Side-chain changes in a nanobody designed against a bacterial methylated-DNA--protein-cysteine methyltransferase

The site on this DNA repair enzyme posed a mixed chemical problem. It combined strand backbone, helices bearing both aliphatic and charged side chains, and a largely polar loop, so a binder had to accommodate hydrogen-bonding groups, hydrocarbon and charge within a small area. All structures and binding outcomes described here were computed, and none was measured.

Target sequence: MNKYTGYIKVSAGIIKIICSEEYVLSVSFSDIIKENDKGSEVLDKALKQMNEYFSGERKKFDLPLYFEGTEFQKSVWNELRKIPYGTTVSYKDIAEGINNEKAVRAVGNANNKNKIMIIVPCHRVIGKNGKLVGFAGGLDKKEFLLEHEKKFM

Starting nanobody sequence: QVQLQESGGGLVQPGGSLTLSCAASGYTDIIIIMGWFRQAPGKENEGVAAILVVTGSTTYADSVKGRFTISRDNAKDTVYLRMNSLKPEDTAIYYCASSSVLRGPFGNYHYWGQGTQVTVSS

Co-folded model of the target and the binder:
Amino acid sequence: MNKYTGYIKVSAGIIKIICSEEYVLSVSFSDIIKENDKGSEVLDKALKQMNEYFSGERKKFDLPLYFEGTEFQKSVWNELRKIPYGTTVSYKDIAEGINNEKAVRAVGNANNKNKIMIIVPCHRVIGKNGKLVGFAGGLDKKEFLLEHEKKFM
Amino acid sequence: QVQLQESGGGLVQPGGSLTLSCAASGYTDIIIIMGWFRQAPGKENEGVAAILVVTGSTTYADSVKGRFTISRDNAKDTVYLRMNSLKPEDTAIYYCASSSVLRGPFGNYHYWGQGTQVTVSS
């Protein structure tokens, strides 16, 4: 599988997007830029949409995603995609949405292992009483994304 | 949201030197890459030199390697193109460009200056 990488700089850091020819594979914050002069149609589309998200022009993504993980993890990540822009839900809400209301801790673990951040909005899941807990890019990045969406709602 | 202003163009004899500058203003904190492009009469726009803002890594077109140097003053959001050993083939409008999106060193840049003419002729 050929992989194609692009980057977007935002005030909170650098976002790395990795695609195949057909799918978005990952979105993460990165401190490292690796030189790459190859692109793909999916990568160009993902970069365009991510740029629109940070300008406040885009509230929904329309991109083909590839999930690598267990069936439980995939069920969680697909449920995350239902959370509307500018809103938040609890880990319990996600557990109930996948018909596994007792799996709240496992939902939290799956949320933290999301490799396609922002597009799969793991930042929109918060703990009890509105507390920010767990986020692969760090809580400062989670807060940044939530504040961004509040600003452009 | 990013404005770019080139300066330093002009007429120069073959073998001569010229330095272009480009000042960025506006939302410059989101710039990841800056570059110089050129368009000669009847030719396509081509990338000349690029610099990654965060790392300082530089890339050059083969036609200018060893003759041109791109550099950046990190404190002033200004990029320079030092052009030595100029040839008539270097005659073009030179454009400064920048982007918050990186897809290769001469990928699709979002912000462009107005251009500055460089003419290499006796």

Residues were numbered sequentially along each chain, without an antibody numbering scheme. In the starting model, binder CDR3 residues S100, L102 and G104 formed backbone hydrogen bonds with target K9, Y7 and N36, respectively. Binder V101 and R103 lay against the target helix carrying L47, while CDR1 met the target around K9 and V10. Every change was made in the binder, and each design was built on and compared with the baseline, the best design up to that point.

Design 1. With V to D at position 54, S to D at position 100 and L to I at position 102, predicted engagement of the target waned sharply. Binder V54 in CDR2 had grazed target K9 and I14, while S100 and L102 had paired with the target strand. The variant could not be placed reliably, so its contacts were unknown and no single change could be blamed. The baseline was kept.

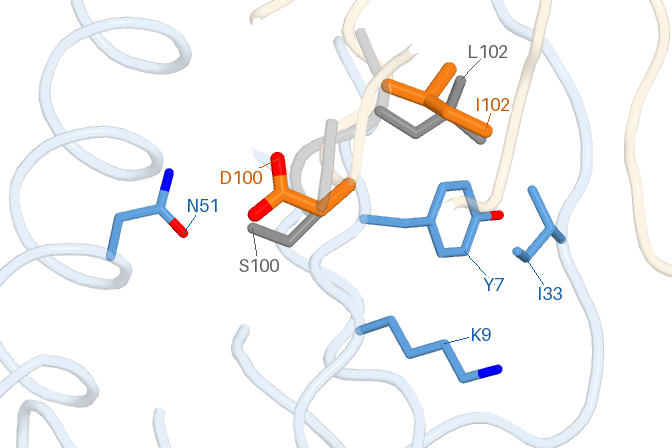
L to I at position 102 and S to D at position 100 near target Y7, K9, I33 and N51, with old side chains gray, new ones orange and target residues blue. Throughout, dashed lines are the polar contacts of just the one model drawn; the description keeps to bonds found in a majority of the models.

Design 2. Following D to N at position 29, the binder was predicted to bind about as strongly as before. This CDR1 residue hydrogen-bonded to target K9 through its backbone in both forms, which probably explained why its charge mattered little. The change was not adopted.

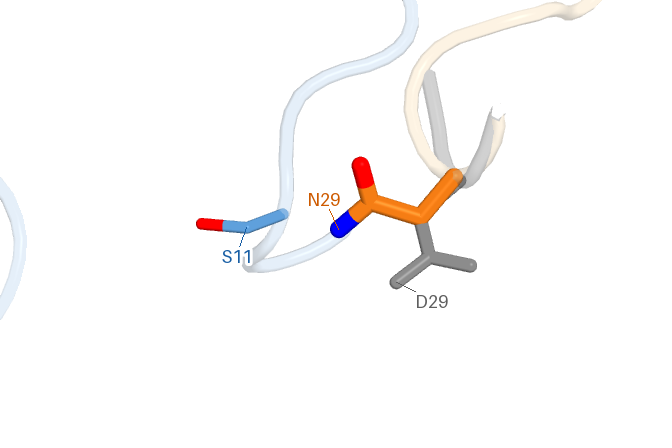
D to N at position 29, shown with target S11.

Design 3. On its own, L to I at position 102 was a strongly affinity-reducing change in the model. Binder L102 had both paired with the backbone of target Y7 and rested against that residue, whereas the variant had no dependable binding geometry. Isoleucine branches next to the backbone and may have crowded this close pairing. The change was discarded, and could by itself have accounted for design 1.

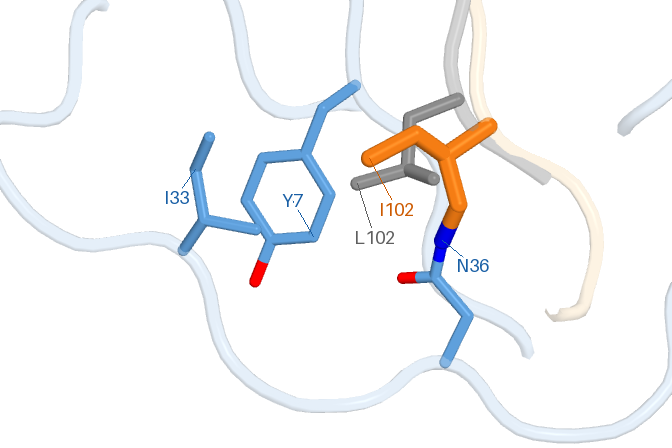
L to I at position 102, shown with target Y7, I33 and N36.

Design 4. H to F at position 110 was modelled and appeared to impair binding. Binder H110 in CDR3 had only brushed target N51, and the phenyl ring lay more fully against it. That ring offered the asparagine amide no conventional hydrogen-bonding partner, a possible reason why closer contact did not help. H110 was retained.

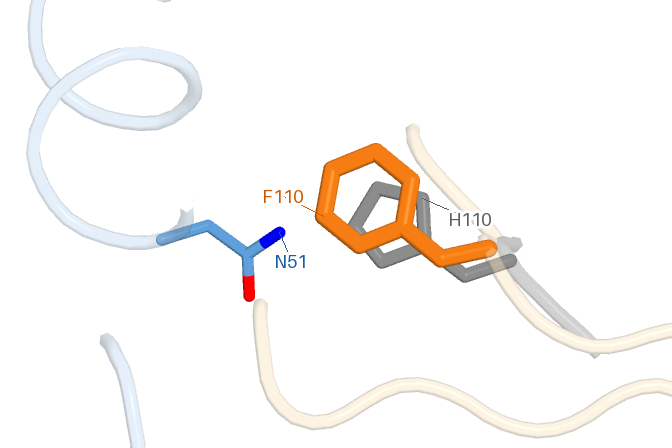
H to F at position 110, shown with target N51.

Design 5. Once R to W at position 103 was introduced, the binder was expected to bind more loosely. Binder R103 had lain along target G39, L43 and L47 and formed a salt bridge with D44. Tryptophan kept that packing and reached target K38, but met D44 with a neutral hydrogen bond. The added surface apparently did not repay the lost charge pairing, and R103 stayed.

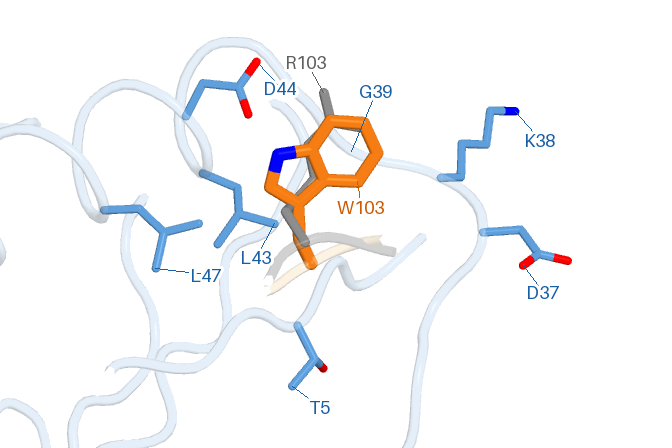
R to W at position 103, shown with target K38, G39, L43, D44 and L47.

Design 6. For I to W at position 30, the computed affinity declined. Binder I30 in CDR1 had rested on target V10. The indole additionally reached target S11 and F54, and binder V54 settled against target K9 and I14. These gains did not explain the decline, although the bulky ring may have been awkward to accommodate. The baseline stood.

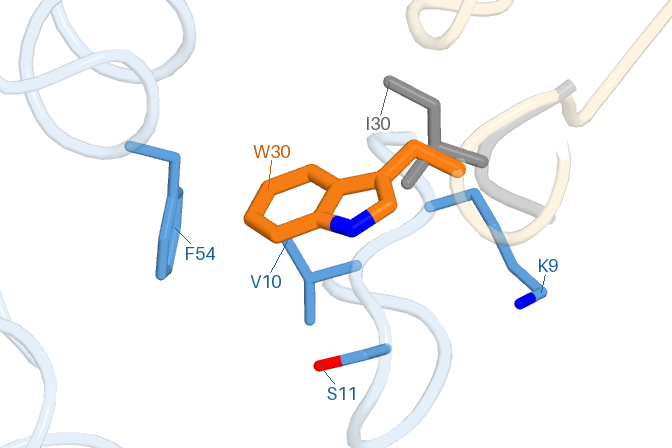
I to W at position 30, shown with target K9, V10, S11 and F54.

Design 7. With N to M at position 108, predicted engagement of the target intensified. Binder N108 in CDR3 had made no lasting contact, whereas methionine lay against target D44 and L47. Its flexible, nonpolar side chain probably helped by covering more of the helix beside binder V101 and R103. This design became the baseline.

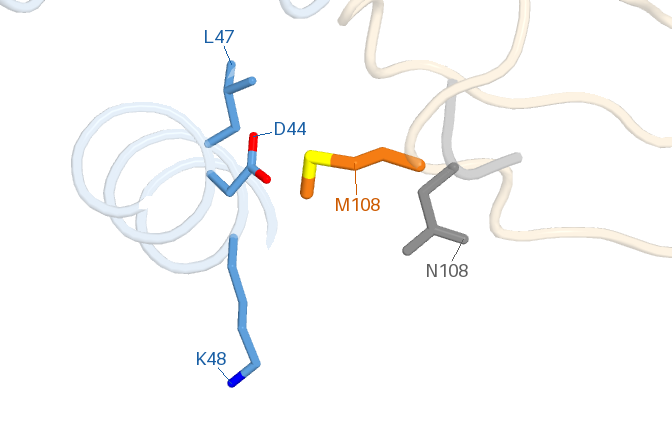
N to M at position 108, shown with target D44, L47 and K48.

Design 8. Following L to Y at position 102, modelled binding was about as strong as before. In the new baseline, binder L102 paired with target Y7 and packed against Y7, I33 and E35. Tyrosine preserved all of this and added a hydrogen bond to the backbone of target N36. In CDR2, binder V54 also met target I33, and binder S57 hydrogen-bonded to target E35. The ring evidently fitted, but the extra contacts brought no clear gain, and the change was not taken up.

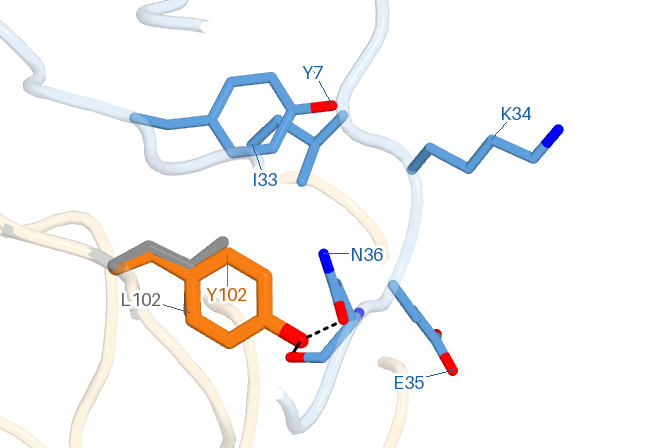
L to Y at position 102, shown with target Y7, I33, K34, E35 and N36.

Design 9. Together, S to Y at position 100, V to S at position 101 and L to F at position 102 were predicted to reduce affinity greatly. Binder Y100 leaned on target K48 and N51 but lost serine's backbone pairing with K9 and its hydrogen bond to N51. Binder S101 kept only target L47, giving up I8 and N51, while F102 reproduced leucine's contacts. Binder I32 gained target Y7, but I30 left target V10, and R103 and M108 left L47. This pattern pointed toward positions 100 and 101, without separating their effects. None of the changes was kept.

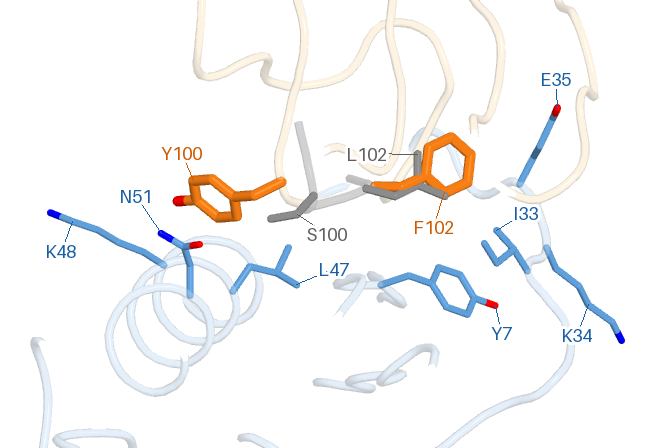
L to F at position 102 and S to Y at position 100, shown with target Y7, I33, E35, K48 and N51.

Design 10. S to R at position 57 appeared to leave modelled binding essentially unaffected. Binder S57 had no persistent contact in the baseline, and arginine only skimmed target E35. Opposite charges were thus brought close without forming a salt bridge, and serine was retained.

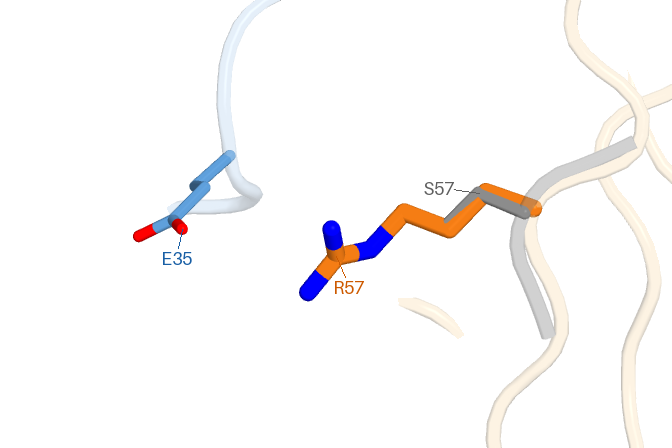
S to R at position 57, shown with target E35.

Design 11. Once V to I at position 101, L to Y at position 102 and H to Q at position 110 were combined, the binder was expected to bind more tightly. Binder I101 brought a larger aliphatic group to valine's partners, target I8, L47 and N51. Binder Y102 kept leucine's contacts, packed against target N36 and hydrogen-bonded to its backbone. Binder Q110 replaced a glancing contact with a hydrogen bond to target N51, as suits a pair of amides. The CDR2 contacts of design 8 returned, and the backbone of binder G104 bonded to N36. Because tyrosine alone had been neutral, the gain probably required at least one of the other changes. All three were carried into the new baseline.

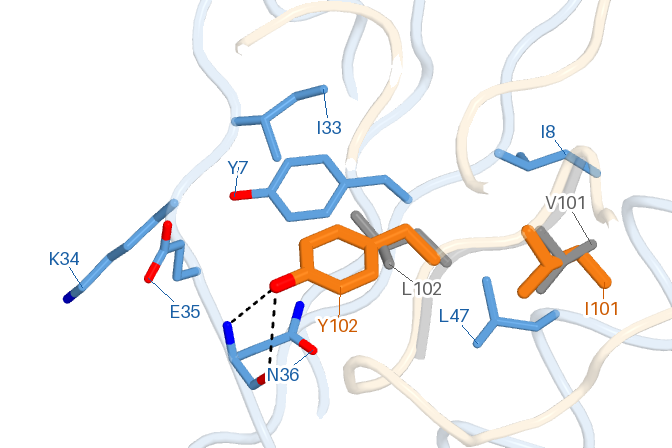
L to Y at position 102 and V to I at position 101, shown with target Y7, I8, I33, E35, N36 and L47.

Design 12. For S to G at position 57, the computed affinity held roughly steady. Glycine lost serine's hydrogen bond to target E35 and kept only a marginal contact. That bond therefore seemed to contribute little, perhaps because water could satisfy the glutamate equally well. The baseline was unchanged.

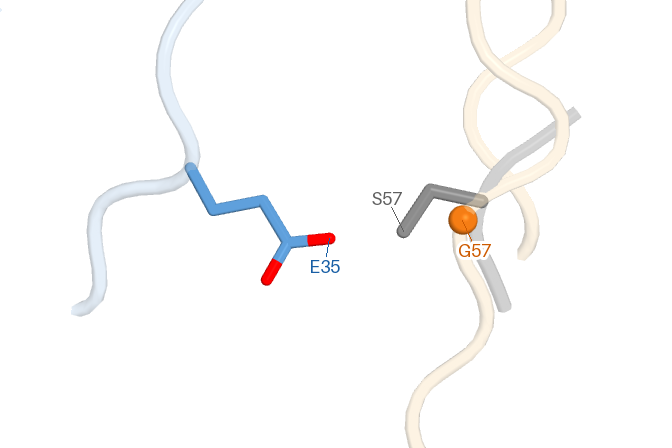
S to G at position 57, shown with target E35.

Design 13. With S to K at position 57, S to N at position 100 and M to G at position 108, predicted engagement fell steeply. Binder K57 rested on target E35 without serine's hydrogen bond, and N100 kept the backbone pairing with target K9 while adding a bond to N51. Glycine abandoned methionine's packing on target D44 and L47. Binder R103 gained packing on D44, but Y102 lost its hold on target E35 and N36. Given design 7, removal of methionine was a likely contributor, though it was not isolated here. The design was set aside.

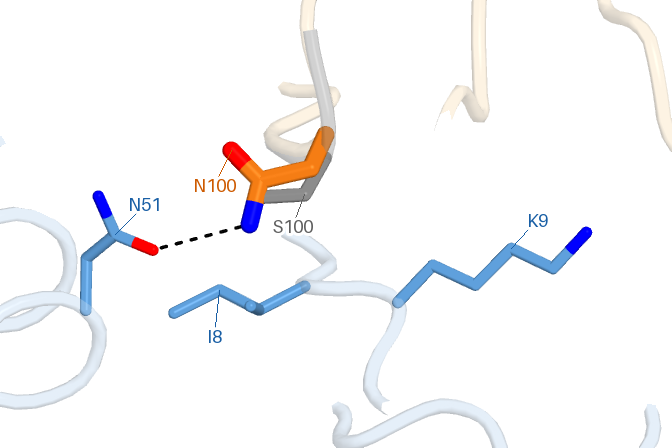
S to N at position 100, shown with target I8, K9 and N51.

Design 14. Following I to V at position 30, L to T at position 52 and G to A at position 104, the binder was predicted to bind much more weakly. Binder V30 kept target V10 and added K9, while T52 in CDR2 lost leucine's faint contact with target I33 and E35. Binder A104 lost glycine's backbone bond to target N36 and merely grazed D37. Binder Y102 no longer packed on N36, although R103 gained packing on target D44. A methyl group at 104 may have disturbed the loop, but the other changes could not be excluded. The baseline was retained.

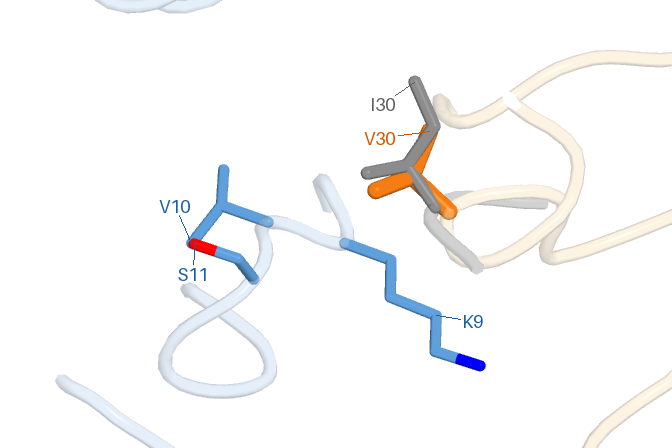
I to V at position 30, shown with target K9, V10 and S11.

Design 15. Y to P at position 102 was a severely affinity-reducing change in the model. Tyrosine's contacts with target Y7, I33, E35 and N36 gave way to no credible bound arrangement. Proline lacks a backbone NH and restricts the chain, so it probably could not sustain the pairing with Y7. Y102 stayed.

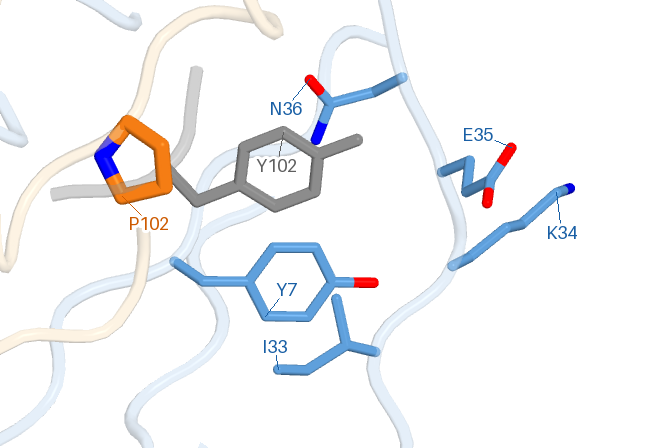
Y to P at position 102, with the variant laid onto the earlier design's pose beside target Y7, I33, K34, E35 and N36.

Design 16. I to V at position 30, S to N at position 100 and G to E at position 104 were modelled together and appeared to impair binding. Binder V30 still met target V10, and N100 still paired with target K9. Binder E104 lost the backbone bond to target N36 and lay against D37, bringing like charges together, while Y102 again lost its packing on N36. The parallel with design 14 suggested a preference for glycine at 104, although both designs also contained V30. These changes were dropped.

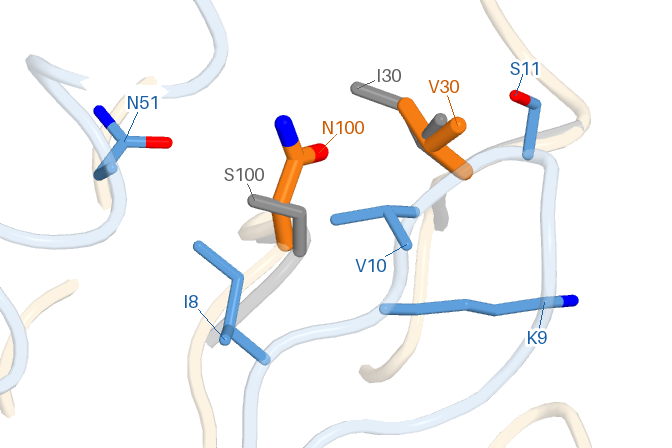
S to N at position 100 and I to V at position 30, shown with target I8, K9, V10, S11 and N51.

Design 17. Once P to S at position 105 was introduced, the binder was expected to bind much as before. Binder P105 in CDR3 had lightly touched target N36 and D37, and serine lightly touched only N36. Neither this contact nor proline's rigidity seemed important, and the change was not adopted.

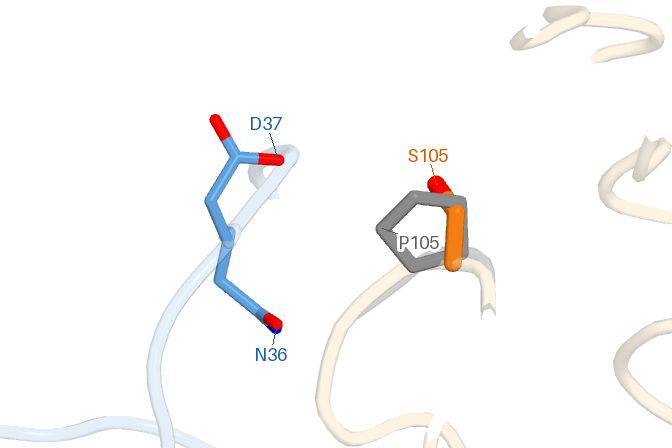
P to S at position 105, shown with target N36 and D37.

The best design overall was design 11, carrying V to I at position 101, L to Y at position 102, N to M at position 108 and H to Q at position 110. It was predicted to bind far better than the starting nanobody, with a confidently modelled interface.

Final nanobody sequence: QVQLQESGGGLVQPGGSLTLSCAASGYTDIIIIMGWFRQAPGKENEGVAAILVVTGSTTYADSVKGRFTISRDNAKDTVYLRMNSLKPEDTAIYYCASSSIYRGPFGMYQYWGQGTQVTVSS

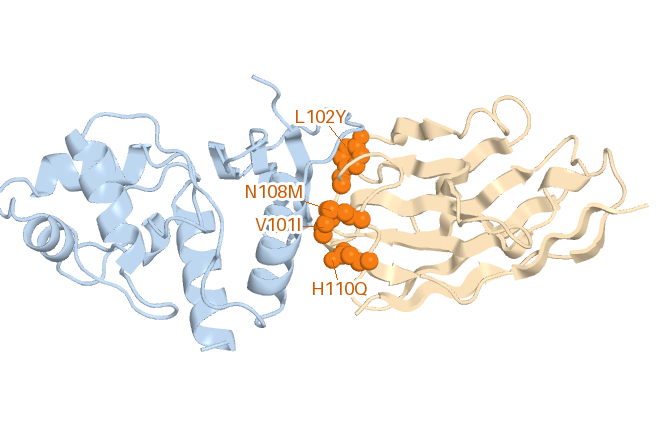
The whole final complex, with the target pale blue, the binder pale orange and the side chains that differ from the start as orange spheres.

The predictions favored a CDR3 that paired with target K9 and Y7 through the backbone of binder positions 100 and 102, with serine at 100 and leucine or tyrosine at 102. Against the target helix, they favored an aliphatic residue at 101, arginine at 103 to pair with D44, methionine at 108 to cover L47, and a polar partner for N51, such as glutamine, at 110. Glycine at 104 and isoleucine at 30 appeared worth keeping, whereas binder positions 29, 57 and 105 tolerated the substitutions tried singly. The predictions argued most strongly against isoleucine or proline at 102, and also against tryptophan at 30 or 103 and phenylalanine at 110, where added contact came with weaker modelled binding.